Q: The target is small ribosomal subunit protein uS17: MVRNIGVSVISPRKTCEDELCPFHGTLSVRGKLLTGIVSSAKAPKMVVVSREYPRPTPKFKRFQRSRSKVHAYLPPCVDVKEGDEVRIAECRPLSKTVSFVVIEVNNKDGDRS

The starting binder is an antibody Fv: VH: QVQLVQSGAEVKKPGSSVKVSCKASGGTFKYLDISWVRQAPGQGLEWMGWIMSKIDMANYAQKFQGRVIITADESSNTAYMELNSLKSEDTAVYYCAKDDDDDEYYSPFSTVVPYEIWGQGTMVTVSS VL: DIVLTQTPLSLPVSLGDQASISCRSSQSVDDDDDDLGFHWYLQKPGQSPKLLIYKVSNRASGVPDRFSGSGSGTDFTLKISRVEAEDLGVYFCSQEDDLPEVTFGAGTKLELK

Co-folded model of the target and the binder:
Amino acid sequence: MVRNIGVSVISPRKTCEDELCPFHGTLSVRGKLLTGIVSSAKAPKMVVVSREYPRPTPKFKRFQRSRSKVHAYLPPCVDVKEGDEVRIAECRPLSKTVSFVVIEVNNKDGDRS
Amino acid sequence: QVQLVQSGAEVKKPGSSVKVSCKASGGTFKYLDISWVRQAPGQGLEWMGWIMSKIDMANYAQKFQGRVIITADESSNTAYMELNSLKSEDTAVYYCAKDDDDDEYYSPFSTVVPYEIWGQGTMVTVSS
Amino acid sequence: DIVLTQTPLSLPVSLGDQASISCRSSQSVDDDDDDLGFHWYLQKPGQSPKLLIYKVSNRASGVPDRFSGSGSGTDFTLKISRVEAEDLGVYFCSQEDDLPEVTFGAGTKLELK
Repeated sequence: MVRNIGVSVISPRKTCEDELCPFHGTLSVRGKLLTGIVSSAKAPKMVVVSREYPRPTPKFKRFQRSRSKVHAYLPPCVDVKEGDEVRIAECRPLSKTVSFVVIEVNNKDGDRS
Repeated sequence: QVQLVQSGAEVKKPGSSVKVSCKASGGTFKYLDISWVRQAPGQGLEWMGWIMSKIDMANYAQKFQGRVIITADESSNTAYMELNSLKSEDTAVYYCAKDDDDDEYYSPFSTVVPYEIWGQGTMVTVSS
Repeated sequence: DIVLTQTPLSLPVSLGDQASISCRSSQSVDDDDDDLGFHWYLQKPGQSPKLLIYKVSNRASGVPDRFSGSGSGTDFTLKISRVEAEDLGVYFCSQEDDLPEVTFGAGTKLELK
């Protein structure tokens, strides 16, 4: 059964038995919610999510685009590919570099869940 | 003061397998995330793969995909690298390596893992 | 796949000389990333590699200030202002990609003339 994770998202269509799944296991999501684009999905249980944000340029008092990458855990019930837009939520650290989990995907081809 | 202590040298025949252990001990560490790097005699360093122990995820260099298996046992703080179908070209010193995750600069946005801690190396010789 | 090209492969010096080692990457490091995945390691004869410089320019713990790293994009440099006997050995550059896979350069042997 799918847990209510305390965030308004479209629940995944697939089910899984992963203890680290926020929907089907026990992982709590807390803290930041971010949106970004999957820049790498080559690893089996994580994705690299790229996001852009404005950064001030103090010398000219303007903003310029900046980009950061975030590693996010990928539950088995959530399917993504490079180029998909995703929402990720902060969770307890799962490794030195993984402290987010994918909670929603918006496919480029319009296949939404 | 975390130390990585590897298993001893091995001599193997072509076609066989080797499994090298890497035990983390001392100091304080939160994650058993171990990388494996080898060095053939007189050659440079070659990354083989790594494991994130808590999420049970291993990732391998394409060259070794299908021949290498990296695992970890958190109860004994030991990681393992098994290389199958050995050839003479696999003669090398095999190192395990780890970030220093002992405390400090937690950031949920960190994506970079320099290898601050290295094992002593394990010589594997493959000869007919 | 990333390719790192180190030059020179051998660098003969006298003690007290300034030394400079270059590393060129086939893939840009600071392509809008906030986290720079480029590092330098030193391997002394008979020893395991040791981290020397991380994230382009930060000295690892215990590394003397005569070592400095610099660079951006595809071109990176390690400099030693005054070579000492303990600095002899092989220097490797490395770069992390989005996977996170790691690539090493072929090494530069710093040796006495």

Where does it sit?

A: On target strands and neighbouring loops, notably Pro93 to Ser99, where lysines mingle with hydrophobic side chains. The structures are computed, and every effect on binding comes from calculation rather than experiment. HC and LC mark the binder's heavy and light chains, each numbered sequentially.

Q: HC Ser110, in CDR-H3, grazes target Lys96 and Thr97. Does predicted binding survive HC p.Ser110Gly intact?

A: No, it weakens, so serine stays. Glycine keeps only the faint touch on Thr97, and may leave the loop too flexible.

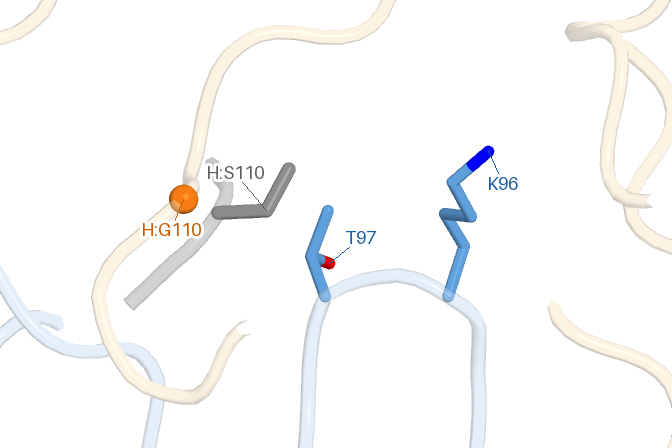
HC p.Ser110Gly beside target Lys96 and Thr97, with the old side chain gray, the new one orange and target residues blue. Throughout, dashed lines are the polar contacts of just the one model drawn; the text goes by what most predictions agree on, which may be fewer bonds.

Q: HC Tyr31, in CDR-H1, lies against target Pro93, Leu94, Ser95 and Lys96. After HC p.Tyr31Phe, does the binder attach better?

A: Yes, it is predicted to, and this becomes the best design so far. Phenylalanine meets the same residues. The ring probably does the packing, while the hydroxyl may have been costly to remove from water.

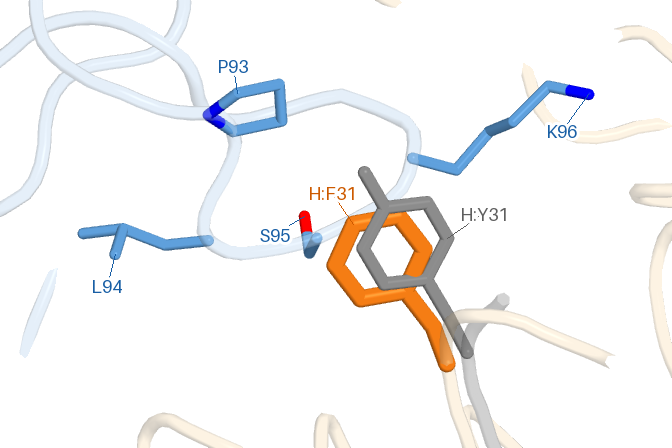
HC p.Tyr31Phe with target Pro93 to Lys96.

Q: HC Phe31 now covers that target loop. Is the HC p.Phe31Asn variant tighter or looser than the best design so far?

A: Far looser, by prediction. Asparagine only brushes target Lys96, and seems too small and polar to stand in for the ring.

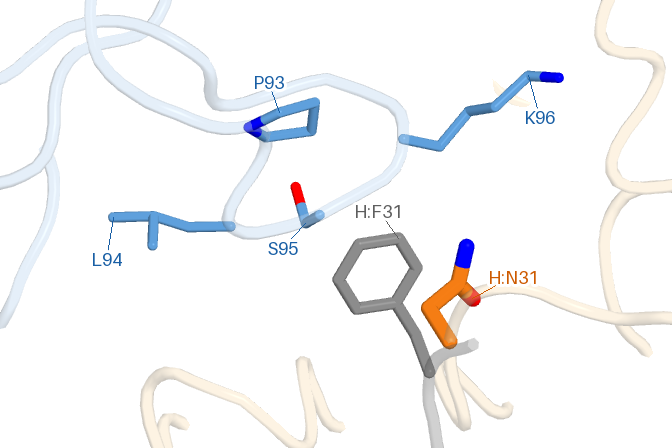
HC p.Phe31Asn with target Pro93 to Lys96.

Q: HC Phe109, in CDR-H3, nestles against target Lys32, Leu34, Val70 and Phe100. LC Asp34, in CDR-L1, bonds to target Tyr53 and Arg55 in the starting model but now lacks a steady partner. Tell me what HC p.Phe109Tyr with LC p.Asp34Gly does to affinity.

A: Computed affinity is about unchanged, so neither is kept. Tyrosine hydrogen-bonds to Lys32 and retains Val70 and Phe100 but loses Leu34, perhaps an even trade. Glycine finds no partner either.

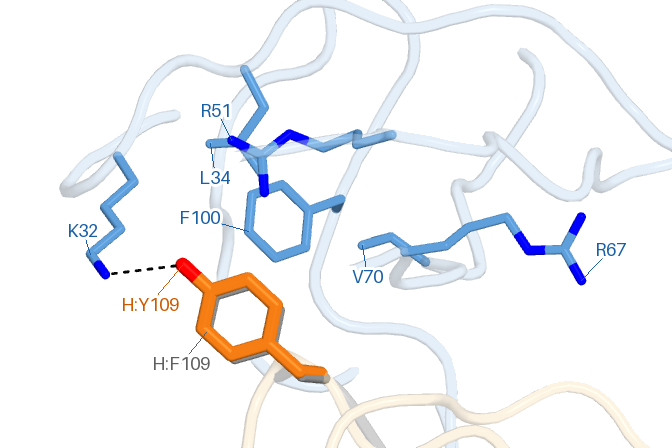
HC p.Phe109Tyr with target Lys32, Leu34, Val70 and Phe100.

Q: HC Phe31 rests on target Pro93 to Lys96, and LC Pro100, in CDR-L3, on target His71. Does binding survive HC p.Phe31Trp with LC p.Pro100Arg?

A: No, modelled binding weakens greatly. Tryptophan covers the same loop, but arginine holds nothing steadily. LC Asp32 and LC Asp98 gain hydrogen bonds to target Arg67 and His71, while HC Asp99, HC Pro108 and HC Phe109 lose packing against target Lys96, Glu90 and Phe100, respectively. The bulkier ring may shift the binder, or arginine may suit this positive surface poorly; their effects cannot be separated.

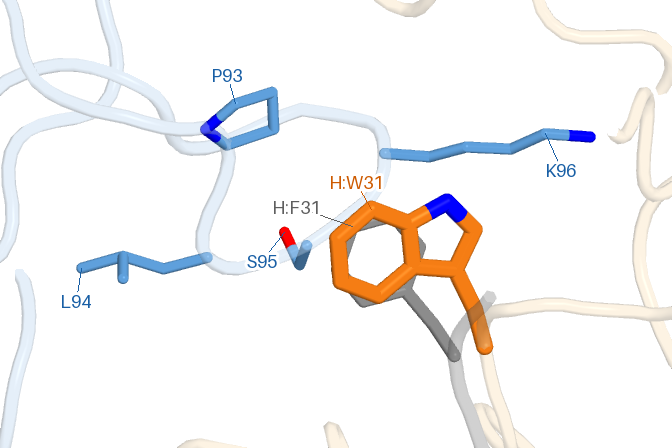
HC p.Phe31Trp with target Pro93 to Lys96.

Q: HC Tyr106, in CDR-H3, touches target Pro93, on the loop that HC Phe31 covers. Does the binder attach better after HC p.Phe31Lys with HC p.Tyr106Asp?

A: No, it is expected to attach far less well. The binder cannot be placed reliably, so its new contacts are unknown. Exchanging both rings for charges plausibly strips away the packing around Pro93.

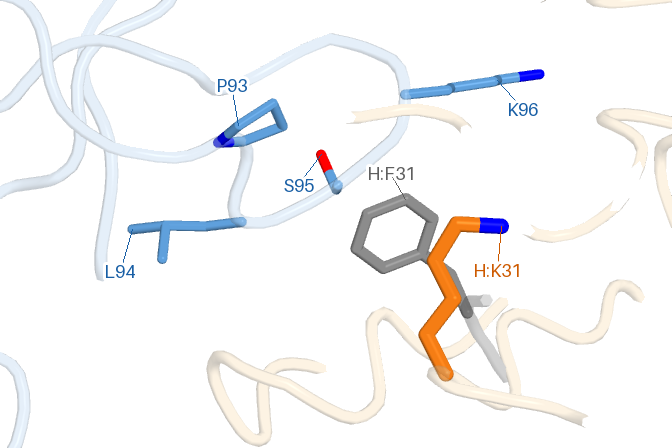
HC p.Phe31Lys with target Pro93 to Lys96.

Q: HC Phe109 sits on the target patch around Leu34 and Val70, and nearby HC Val112 skims target Thr97. Is HC p.Phe109Tyr with HC p.Val112Ser tighter or looser?

A: Neither; predicted affinity roughly matches the best design so far, which stands. Tyrosine again gives up Leu34 and hydrogen-bonds to target Lys32, and serine still skims Thr97. The patch appears to tolerate either ring.

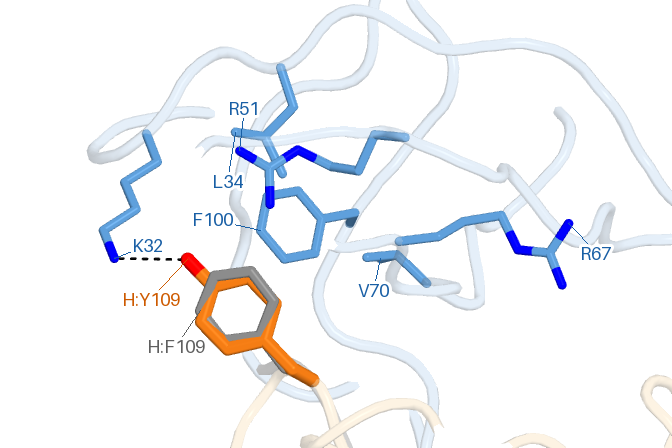
HC p.Phe109Tyr with target Lys32, Leu34, Val70 and Phe100.

Q: LC Asp34 has no lasting target contact. What does LC p.Asp34Gly alone do to affinity?

A: It leaves predicted affinity about level and is not kept. Glycine is equally unengaged, suggesting this side chain is dispensable. Elsewhere, HC Asp103 gains a salt bridge to target Lys96, without evident benefit.

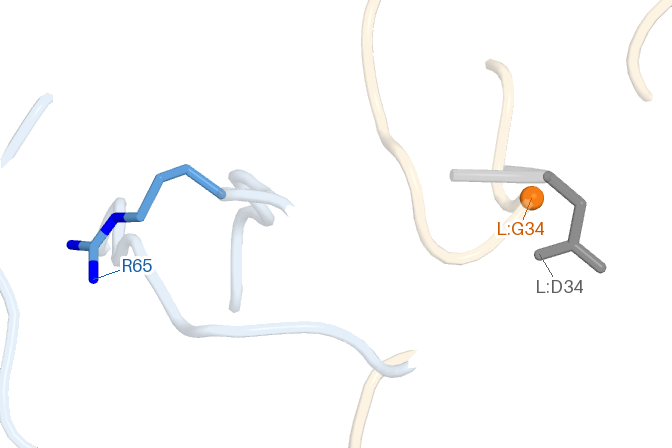
LC p.Asp34Gly with target Arg65.

Q: HC Thr111, in CDR-H3, leans on target Val70 and His71, and HC Phe31 on target Pro93 to Lys96. Does binding come through HC p.Phe31Asn with HC p.Thr111Pro intact?

A: No, computed binding falls sharply. Proline contacts target His71 and Thr97, while asparagine again scarcely reaches Lys96. The asparagine alone already causes a large predicted loss, so proline's own effect is unclear.

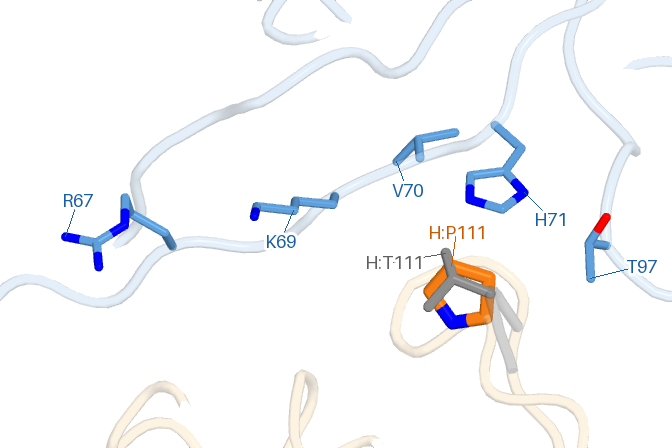
HC p.Thr111Pro with target Val70, His71 and Thr97.

Q: HC Ser107, in CDR-H3, has no consistent target partner. Does the binder attach better with HC p.Ser107Val?

A: No, less well in the prediction. Valine reaches target Lys96, but HC Asp99 loses its packing there, and HC Pro108 comes off target Glu90 and Phe100. The branched side chain may displace its neighbours, costing more than it adds.

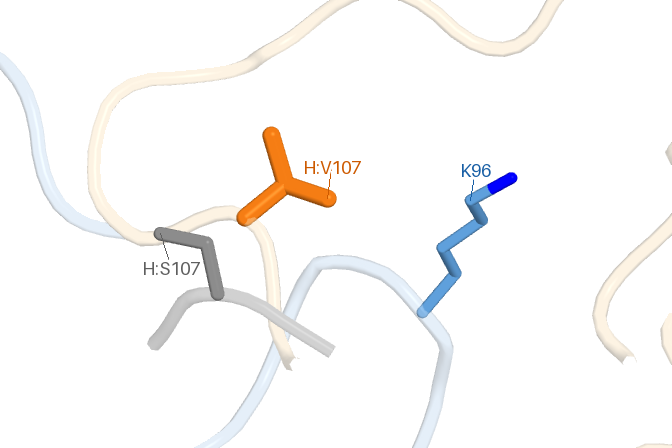
HC p.Ser107Val with target Lys96.

Q: HC Thr111 contacts target Val70 and His71, while LC Asp34 remains unengaged. Is the variant with HC p.Thr111His and LC p.Asp34Asn tighter or looser?

A: Neither; modelled affinity is similar, and both are set aside. Histidine lies against target Lys69 and His71 and hydrogen-bonds to the Lys69 backbone. Asparagine meets target Ser68, and LC Asp33 bonds to target Tyr53. These polar contacts may merely replace bonds to water.

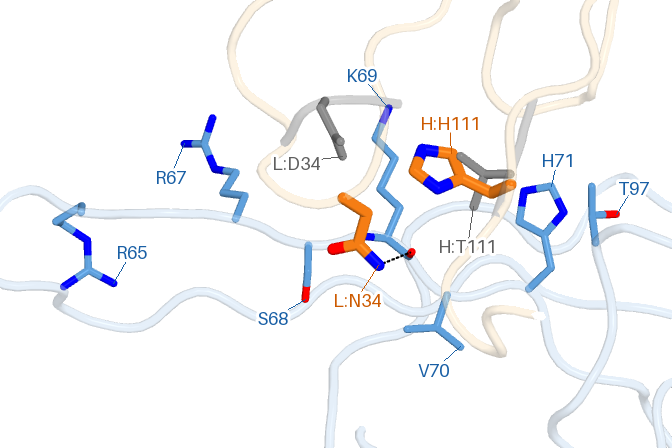
HC p.Thr111His and LC p.Asp34Asn with target Ser68, Lys69, Val70 and His71.

Q: HC Tyr105, in CDR-H3, makes no stable target contact, and LC Pro100 touches target His71. Tell me what HC p.Tyr105Asp with LC p.Pro100Gln does to affinity.

A: The pair raises predicted affinity, giving a new best design so far. Glutamine keeps His71 and adds packing and a hydrogen bond with target Thr97. Aspartate has no steady partner, though its charge may suit the lysine-rich site. Other contacts shift too: HC Ile55 leaves target Leu20 and settles against Lys45 and Val98. Neither replacement can be credited alone.

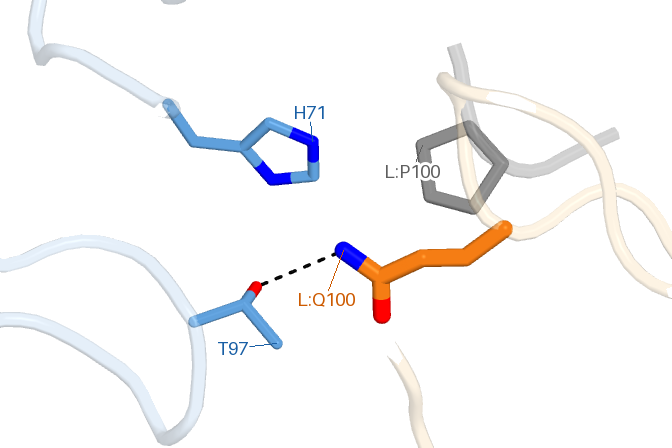
LC p.Pro100Gln with target His71 and Thr97.

Q: HC Asp99, in CDR-H3, lies against target Lys96 and forms a salt bridge with it. Does binding survive HC p.Asp99Ala?

A: Yes, essentially intact by prediction, though with no gain the aspartate stays. Alanine keeps the packing without the bridge, whose attraction may only just repay the cost of shedding water.

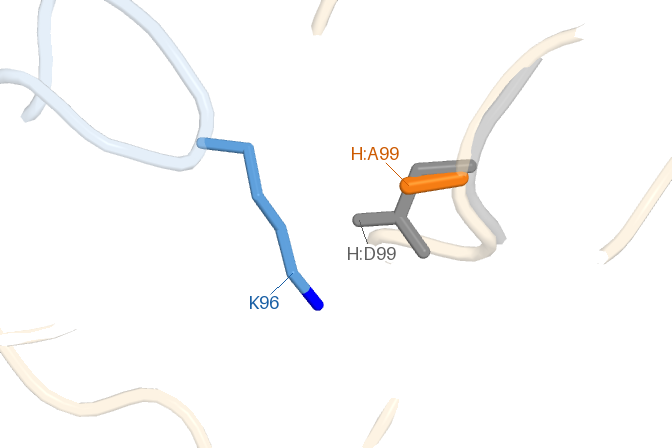
HC p.Asp99Ala with target Lys96.

Q: LC Asp33, in CDR-L1, lightly brushes target Arg55, Arg67 and Lys69. Does LC p.Asp33Glu make the binder attach better?

A: No, it is predicted to attach about as before. Glutamate carries the same charge farther out but finds no steady partner, suggesting this loop is only loosely engaged.

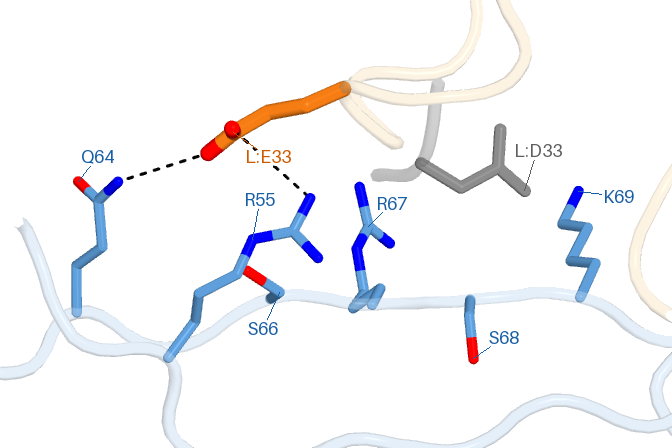
LC p.Asp33Glu with target Arg55, Arg67 and Lys69.

Q: Which design comes out best overall?

A: The one carrying HC p.Tyr31Phe, HC p.Tyr105Asp and LC p.Pro100Gln. It is predicted to bind better than the start, with a confidently modelled interface: VH: QVQLVQSGAEVKKPGSSVKVSCKASGGTFKFLDISWVRQAPGQGLEWMGWIMSKIDMANYAQKFQGRVIITADESSNTAYMELNSLKSEDTAVYYCAKDDDDDEDYSPFSTVVPYEIWGQGTMVTVSS VL: DIVLTQTPLSLPVSLGDQASISCRSSQSVDDDDDDLGFHWYLQKPGQSPKLLIYKVSNRASGVPDRFSGSGSGTDFTLKISRVEAEDLGVYFCSQEDDLQEVTFGAGTKLELK

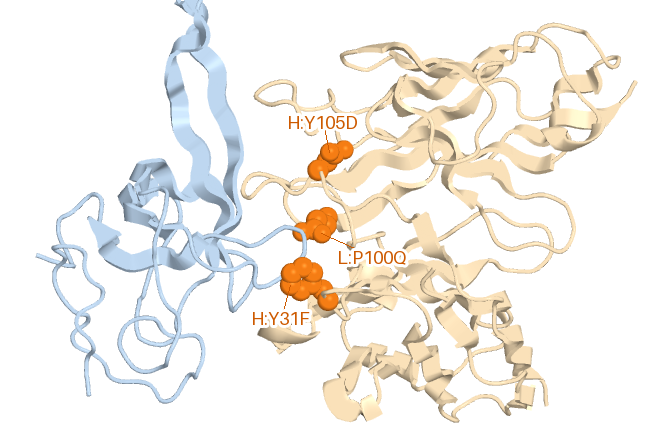
The final complex, with the target pale blue, the binder pale orange and side chains that differ from the start as orange spheres.

Q: What does this target want from a binder?

A: The predictions favor phenylalanine at HC 31, against target Pro93 to Lys96, and either phenylalanine or tyrosine at HC 109, against target Val70 and Phe100. They favor glutamine at LC 100, reaching target Thr97, together with aspartate at HC 105. Hydrophobic HC Met52, HC Ile55 and HC Met57 add packing, and LC Asp98 pairs with target Lys69, though no variant tests these.

They disfavor a small polar residue at HC 31, glycine at HC 110 and valine at HC 107. Charges replacing both rings at HC 31 and HC 106 also fare badly, as does tryptophan at HC 31 combined with arginine at LC 100. The CDR-L1 replacements and the HC Asp99 salt bridge matter little to predicted binding.